This post follows a nanobody (VHH) modelled against a DUF2087 domain-containing protein from Microbacteriaceae.

Target sequence: MSKFRPRDEYEALVYVIEFLARRHPAIDEDVIVGIVAEELERTSSVTVRSYIPELVERNTRRRLRDSVTPTAH

Starting nanobody sequence: QVQLVESGGSLVQPGGSLRLSCAASGRTDDIAVYGWFRQAPGKEREFVAAINWDSGSTNYADSAKGRFTLSRDNTKNTVYLQMNSLKPDDTAVYYCAALDIYREGGRIKASLYWGQGTQVTVSS

The two are predicted to dock like this:
């Protein structure tokens, strides 16, 4: 029982990953996927499950913003 | 670990139909979602459709709704994109993507796999 079985809302995650990868071309897609997986892990206590893709996108986007500003102005 | 091979791209006239296939091979047991994306010359890649492998639930971009149907064959690890009423604006390379989600050592892991693409050309 170690397999993860996504719910209907999780099909949006393929869109989320591709969207974030296009918006952050300097970041390897595998890094983005790894962060998405971490943020998905953190949603285990979320009661309204239909918000999970939006929460994962927002939290992942925030983490990517912090990592791609190494030449801060 | 996962290979995706798209097929079925062709030249068709406006109003025509095509069926694209995406066959998955390798370690496919944990693939949670298959998706189709497309990229026309000079444009950003865009989402077309996605399917939850386990439930069969689908989601379509507005440009695909009513014309495209995503389905699966559980026995072949294959998804299909049936495209009807094709327009010149549908001309693009169509890419299959697979999102693998599993647990390893008690933690969620994910990988995203891409196919090589198949060319669809809608031209009179």
């Amino acid at each position: 029982m170690s397999k993860f079985r996504p719910r209907d809302e999780y099909e949006a995650l393929v869109y989320v990953i591709e969207f974030l990868a296009r918006r952050h071309p300097a970041i390897d897609e595998d890094v983005i996927v790894g962060i998405v997986a971490e943020e998905l892990e953190r949603t285990s206590s979320v009661t309204v499950r239909s918000y999970i893709p939006e929460l994962v996108e927002r939290n992942t986007r925030r983490r990517l913003r912090d990592s791609v500003t190494p030449t801060a102005h | 670990q996962v290979q995706l091979v798209e097929s079925g791209g062709s030249l068709v006239q406006p109003g025509g139909s095509l069926r694209l296939s995406c066959a998955a091979s390798g370690r496919t047991d944990d693939i949670a979602v298959y998706g189709w994306f497309r990229q026309a010359p000079g444009k950003e890649r865009e989402f077309v459709a996605a399917i939850n492998w386990d439930s069969g639930s689908t989601n379509y971009a507005d440009s695909a709704k009513g014309r495209f149907t995503l389905s699966r064959d559980n026995t072949k690890n294959t998804v299909y994109l049936q495209m009807n009423s094709l327009k010149p604006d549908d001309t693009a390379v169509y890419y299959c993507a697979a999102l693998d989600i599993y647990r390893e050592g008690g933690r969620i892991k994910a990988s995203l796999y891409w196919g090589q693409g198949t060319q669809v050309t809608v031209s009179s």

Residues are numbered sequentially along each chain, not by an antibody scheme. The starting design sits mainly on the target's helices. In CDR3, Leu99 and Leu112 rest on the target's Ile17, Ile108 nestles against Ala37, Leu40 and Glu41, and Arg103 forms a salt bridge with Glu41. In CDR1, Val33 meets Tyr10, Glu11 and Val14. In CDR2, Asn52 hydrogen-bonds to the backbone of Arg7, and Ser57 to Glu11. The framework joins in too: Phe37 and Phe47 add greasy contacts, Glu44 pairs with Arg22, Arg45 pairs with Glu18, and Trp114 hydrogen-bonds to Glu29.

Everything here, structures and outcomes alike, comes from a model; nobody has yet checked any of it at the bench. Each candidate is compared with the parent sequence, the best design so far, and its substitutions are kept only if it is predicted to do better.

What if Ala110, a small CDR3 residue, becomes glutamate, A110E? Predicted affinity is much lower. The alanine only grazes the target's Val33 and Ala37, and with glutamate the model no longer finds a binding arrangement it trusts. A likely reason is that a larger, charged side chain suits this greasy patch poorly.

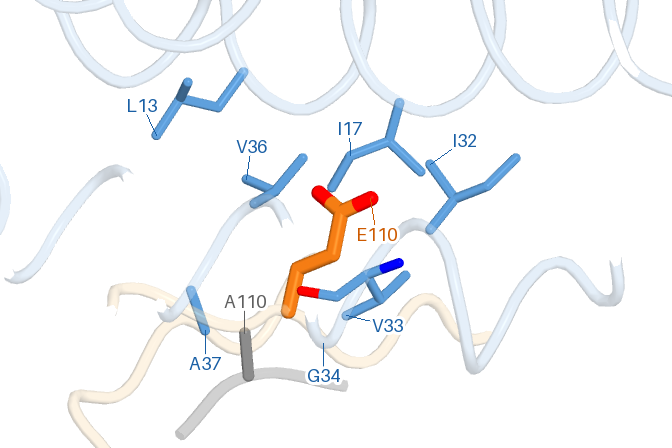
Close-up of A110E laid onto the earlier pose, old side chain gray, new one orange, and target residues including Leu13, Ile17, Val33 and Ala37 blue. In every panel, a dashed line is a polar contact in that particular model; only those that persist from model to model count as bonds in the text.

What does Y102I do, swapping an aromatic CDR3 residue for an aliphatic one? Computed binding is essentially unchanged. Neither side chain holds a steady contact with the target. The neighboring Arg103 does shift, losing its salt bridge with Glu41 and gaining a hydrogen bond to Tyr10, which may roughly balance out.

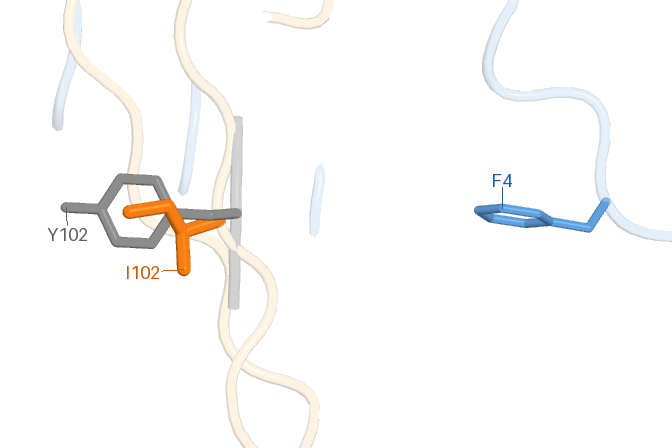
Close-up of Y102I, with the target's Phe4 drawn.

Can CDR2 use a positive charge at position 58, through T58K? By the model, this candidate is about as likely to bind as the parent sequence. Lysine, like threonine, makes only slight contact with the target's Glu11. Nearby, the binder's Asp54 picks up a salt bridge with Arg5, but that brings no clear predicted gain.

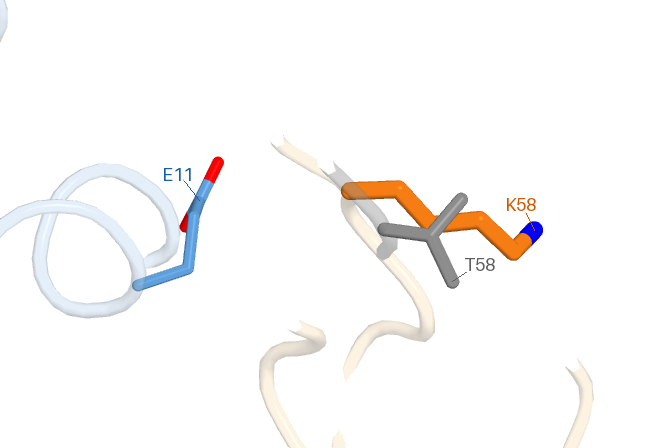
Close-up of T58K, with the target's Glu11 drawn.

How does CDR1 respond to V33T, which trades a greasy side chain for a more polar one of similar size? Predicted affinity is lower. Threonine still touches the same three target residues, Tyr10, Glu11 and Val14, so the contact list does not explain the drop. The added polarity in a partly greasy spot may be the cost.

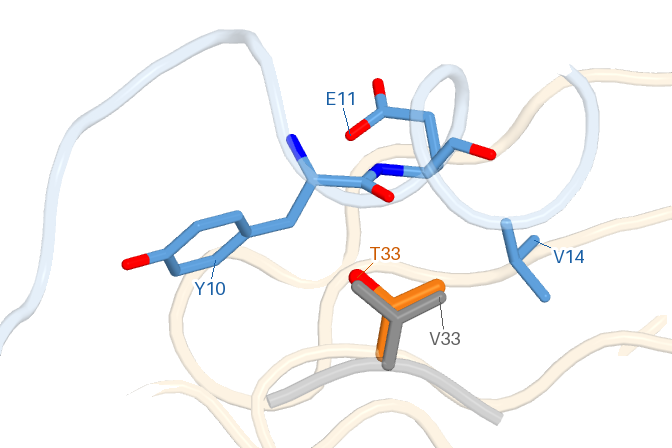
Close-up of V33T, with the target's Tyr10, Glu11 and Val14 drawn.

What happens when two loops change together, with N52V in CDR2 and I108H in CDR3? The pair is predicted to diminish binding severely, and the model loses confidence in the whole arrangement. Valine cannot replace the side-chain hydrogen bond from Asn52 to the backbone of Arg7, and histidine is more polar than the isoleucine that rests on Ala37, Leu40 and Glu41. Either change could be responsible; this candidate cannot separate them.

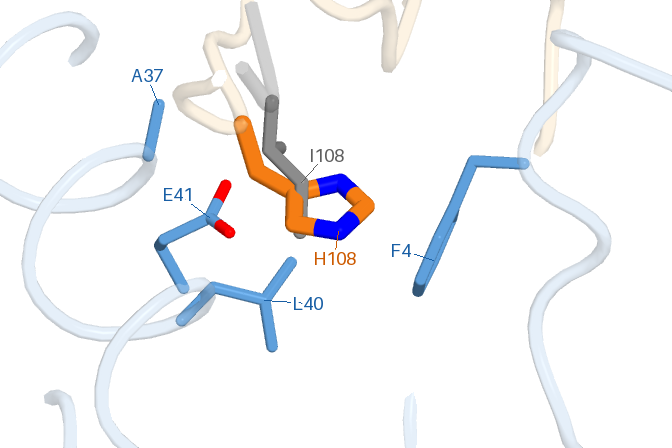
Close-up of I108H laid onto the earlier pose, with the target's Phe4, Ala37, Leu40 and Glu41 drawn.

And if both substitutions fall in CDR2, N52T with S55R? Computed binding again goes down sharply, with no dependable placement of the nanobody. Asn52 starts with its hydrogen bond to the backbone of Arg7, while Ser55 merely brushes Asp8. Threonine is shorter than asparagine and may not reach the same partner, but the arginine might equally be at fault.

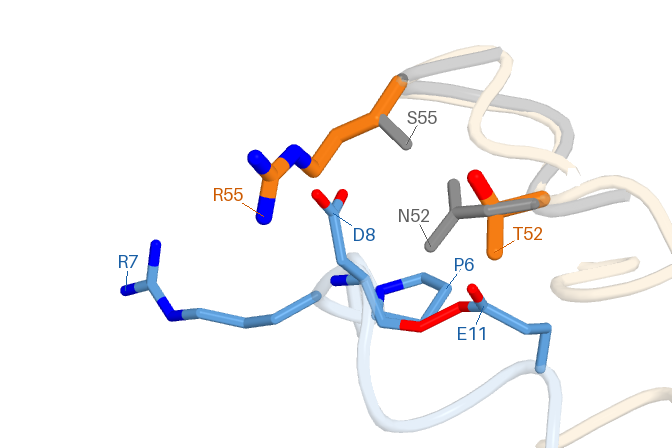
Close-up of N52T and S55R laid onto the earlier pose, with the target's Pro6, Arg7, Asp8 and Glu11 drawn.

Does CDR1 have room for a charge at position 32, in A32E? This candidate is far less likely to bind, by the model. Ala32 has no steady contact in the parent sequence, so there is no lost interaction to blame. The extra size and negative charge may disturb the fit, though the contacts cannot confirm it.

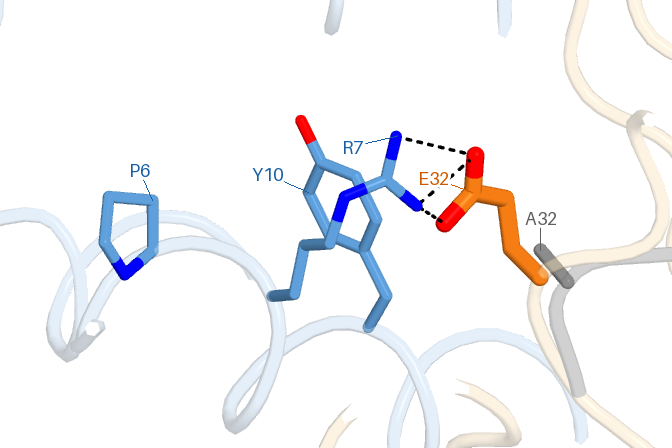
Close-up of A32E, with the target's Pro6, Arg7 and Tyr10 drawn.

Would a shorter acid fare differently from glutamate at position 110? With A110D, predicted affinity is much lower, just as with A110E. Once more the model offers no interface it can stand behind. Since both acids fail in the prediction, the negative charge beside Val33 and Ala37 looks like a more probable problem than length alone.

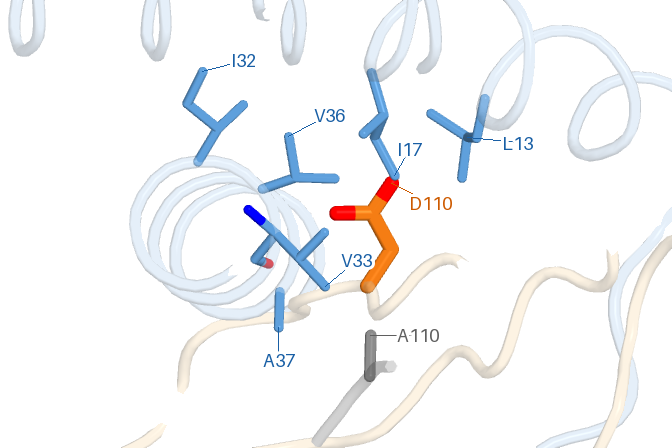
Close-up of A110D laid onto the earlier pose, with target residues including Leu13, Ile17, Val33 and Ala37 drawn.

How much rests on the CDR3 arginine at position 103, if R103A trims it to a methyl group? A great deal, it seems: computed binding goes down steeply. Arg103 bridges to the target's Glu41, and alanine has no charge with which to do so. Yet that same bridge disappears in the Y102I candidate at no predicted cost, so the arginine's ability to find another polar partner may matter more than this one pairing.

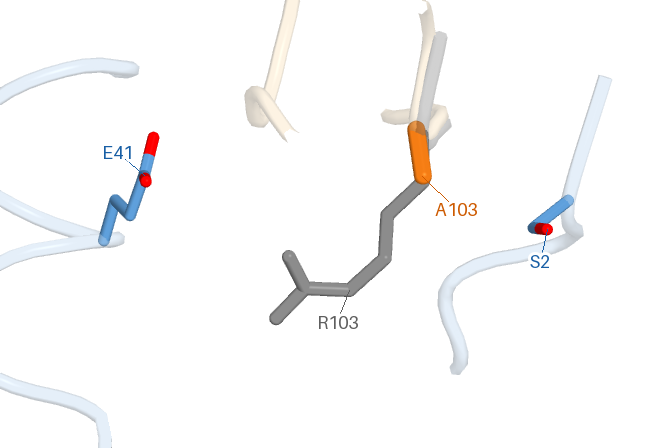
Close-up of R103A, with the target's Ser2 and Glu41 drawn.

What about adding an arginine to CDR3 at position 111, with S111R? Predicted affinity barely moves. Serine and arginine alike make only marginal contact with the target's Val33. The new charge finds no steady partner, which fits the flat result.

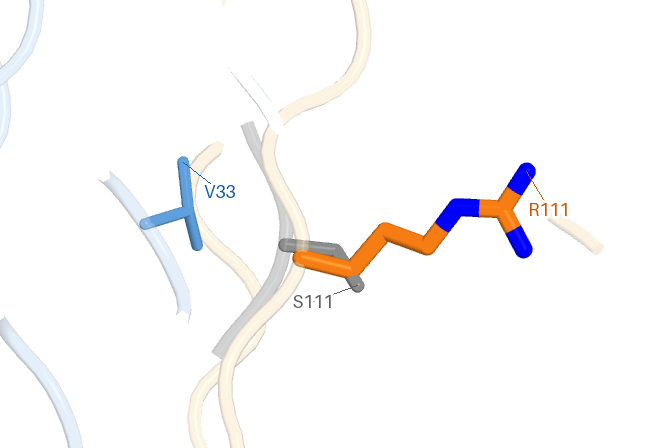
Close-up of S111R, with the target's Val33 drawn.

Can Ile108 be replaced by a long, charged residue, in I108R? This is predicted to diminish binding drastically, and here the substitution stands alone. The isoleucine packs against Ala37, Leu40 and Glu41, and its backbone hydrogen-bonds to Glu41. Arginine could in principle pair with that glutamate, but it gives up a compact greasy side chain, and no trustworthy pose emerges.

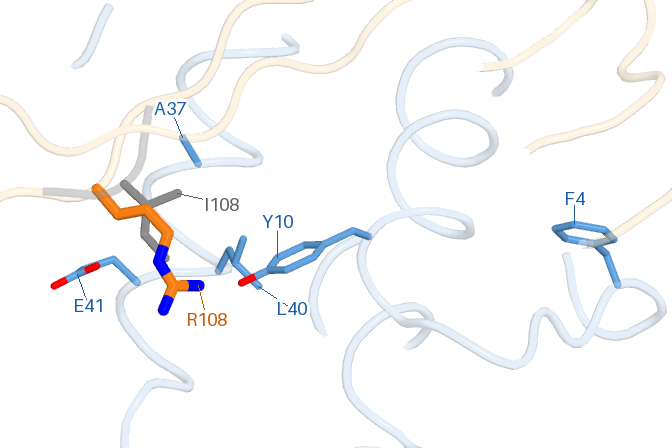
Close-up of I108R, with the target's Phe4, Tyr10, Ala37, Leu40 and Glu41 drawn.

Does one extra carbon matter in CDR1, where D30E keeps the charge but lengthens the side chain? By the model, binding is about as likely as before. Neither acid holds a steady contact. Leu112, over in CDR3, gains some packing on the target's Glu29, without a clear effect on the outcome.

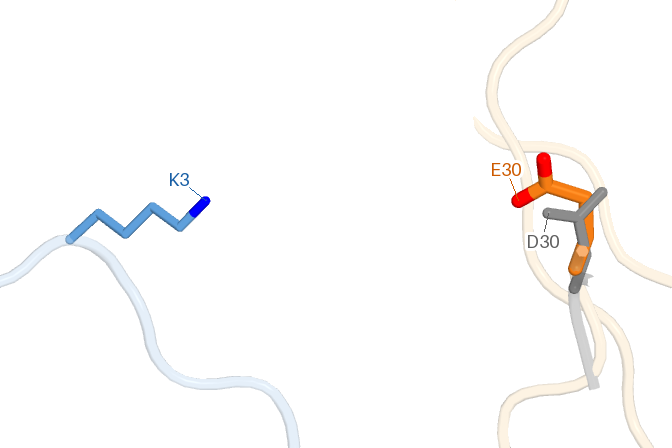
Close-up of D30E, with the target's Lys3 drawn.

What if two positions turn greasier or larger at once, S57I in CDR2 and L112F in CDR3? Together they are predicted to boost binding, and both are carried into the new parent sequence. Ile57 trades the serine's hydrogen bond to Glu11 for packing on Asp8 and Glu11. Phe112 reaches Val14, Ile17 and Val33 of the target, where leucine packs on Ile17 alone. The broader aromatic contact may help, but the pair shares the credit.

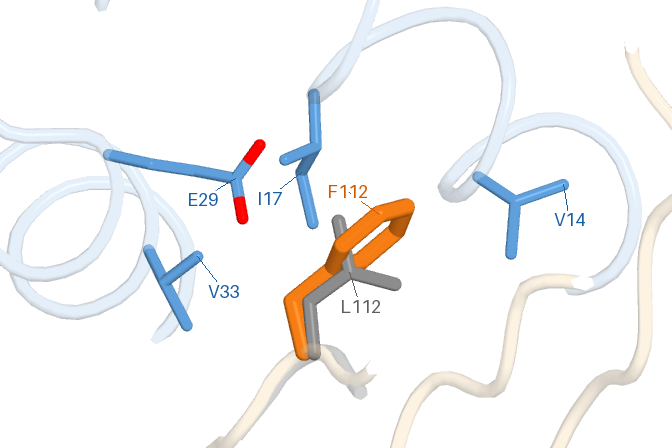
Close-up of L112F, with the target's Val14, Ile17, Glu29 and Val33 drawn.

With that parent, what does shrinking the CDR1 valine do, in V33A? Computed binding goes up, and alanine stays in the parent sequence. Ala33 itself touches less, keeping only Tyr10. Around it, though, Ala32 now packs on Tyr10, Ala50 packs on Val14, and Asn52 hydrogen-bonds to Glu11. A smaller side chain may let these neighbors settle closer.

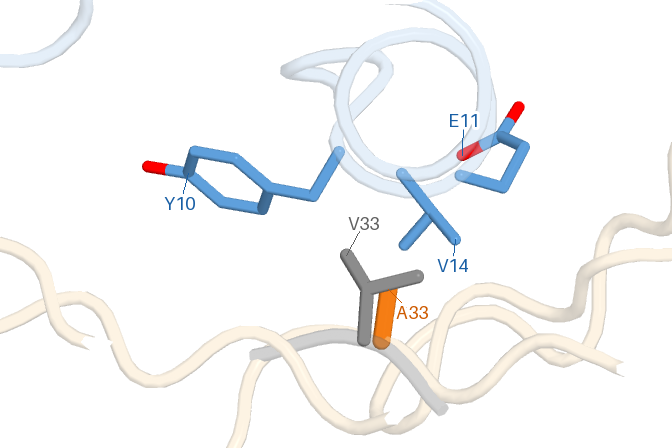
Close-up of V33A, with the target's Tyr10, Glu11 and Val14 drawn.

Is the ring at position 112 needed, or will a small greasy residue do, as in F112V? Predicted affinity is much lower. Phe112 spans the target's Val14, Ile17 and Val33; valine is greasy too but far smaller, and probably cannot fill that space. The model gives no confident interface for it.

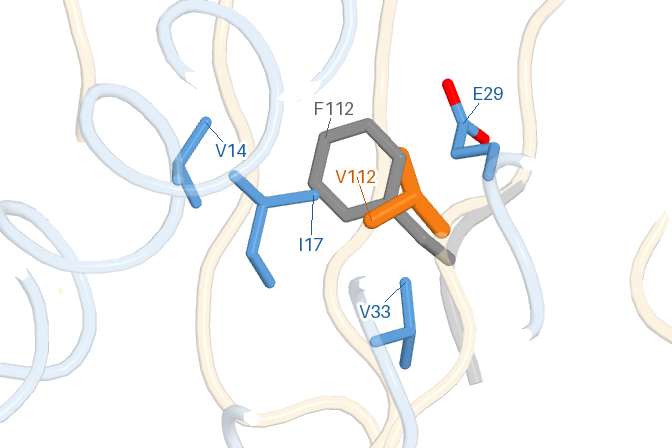
Close-up of F112V laid onto the earlier pose, with the target's Val14, Ile17, Glu29 and Val33 drawn.

Does the branching of a CDR2 side chain matter in I51L? The prediction is close to neutral. Isoleucine and leucine are equally greasy and alike in size, and each has only a faint contact with the target's Glu11.

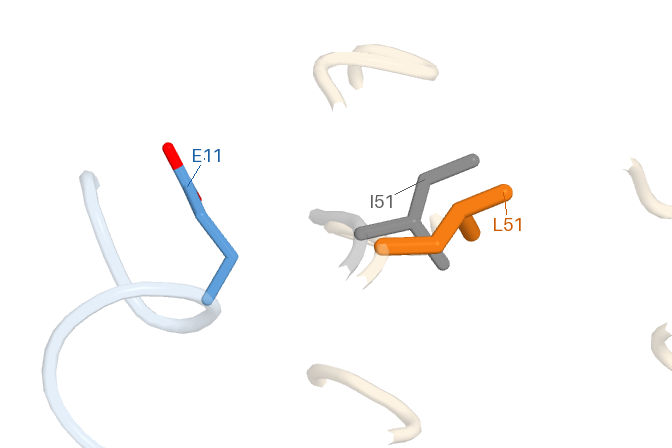
Close-up of I51L, with the target's Glu11 drawn.

What does Y102I do now that the parent sequence carries Ile57, Phe112 and Ala33? This time the candidate is more likely to bind, by the model, and Ile102 is kept. Residue 102 still has no steady contact of its own. Instead, Arg103 leaves Glu41 for a salt bridge with Asp8 and a hydrogen bond to Tyr10, while Arg107 packs on Glu41. Gaining Asp8 as a partner, absent when the same substitution is made in the starting design, may account for the difference.

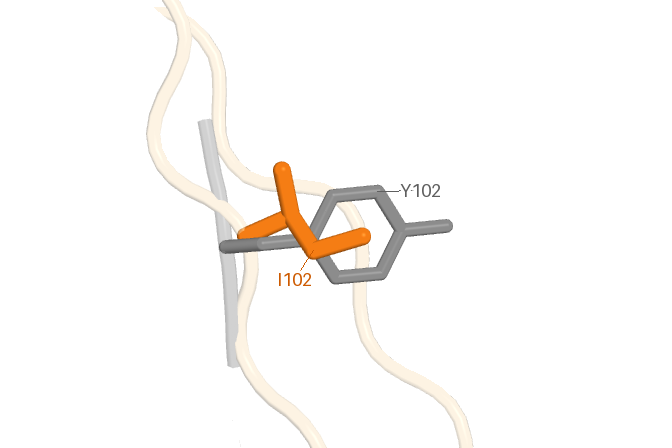
Close-up of Y102I in the later parent sequence, with no target residue near enough to be drawn.

Finally, can two CDR3 anchors take close relatives, I108L with F112Y? Computed binding falls severely, and confidence in the pose goes with it. Leucine is as greasy as isoleucine but shaped differently; tyrosine keeps the ring but adds a polar hydroxyl where phenylalanine meets Val14, Ile17 and Val33. Which change does the harm, the pair cannot say.

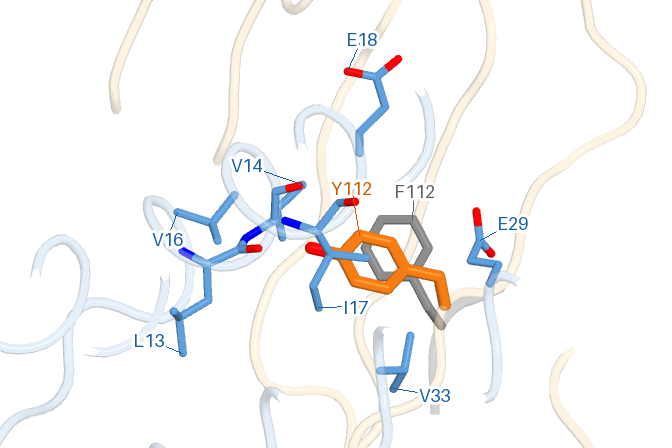
Close-up of F112Y laid onto the earlier pose, with target residues including Val14, Ile17, Glu29 and Val33 drawn.

The best design is therefore the parent sequence carrying V33A, S57I, Y102I and L112F, with predicted affinity much higher than the starting design's.

Final nanobody sequence: QVQLVESGGSLVQPGGSLRLSCAASGRTDDIAAYGWFRQAPGKEREFVAAINWDSGITNYADSAKGRFTLSRDNTKNTVYLQMNSLKPDDTAVYYCAALDIIREGGRIKASFYWGQGTQVTVSS

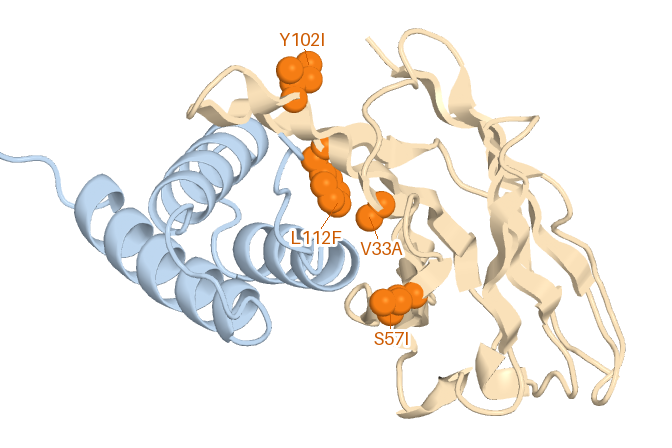
The whole final complex, target pale blue and binder pale orange, with the side chains that differ from the start as orange spheres.

What does this target want from a binder? The predictions favor a greasy CDR3 core set against its helices. Position 112 does best with a phenylalanine over Val14, Ile17 and Val33; valine is too little there, and tyrosine is doubtful, having been tried only alongside I108L. Position 108 favors isoleucine against Ala37, Leu40 and Glu41. Arginine fails there by itself, while histidine and leucine appear only in failing pairs.

Around that core, charge needs the right place. An arginine at 103 suits the acidic Asp8 and Glu41 and the polar Tyr10, and alanine there is predicted to be costly. Isoleucine at 102 seems to help indirectly, and only in the later parent sequence. Acids are best avoided at 110, and glutamate at 32.

In CDR1, position 33 favors small alanine over valine, and valine over threonine. In CDR2, asparagine at 52 looks worth keeping for its hydrogen bonds, though both replacements came with a partner change. Isoleucine at 57 arrived with Phe112, and it is not among the final design's main contacts, so its own value stays open. Positions 30, 51, 58 and 111 tolerate the changes tried, with little predicted effect either way.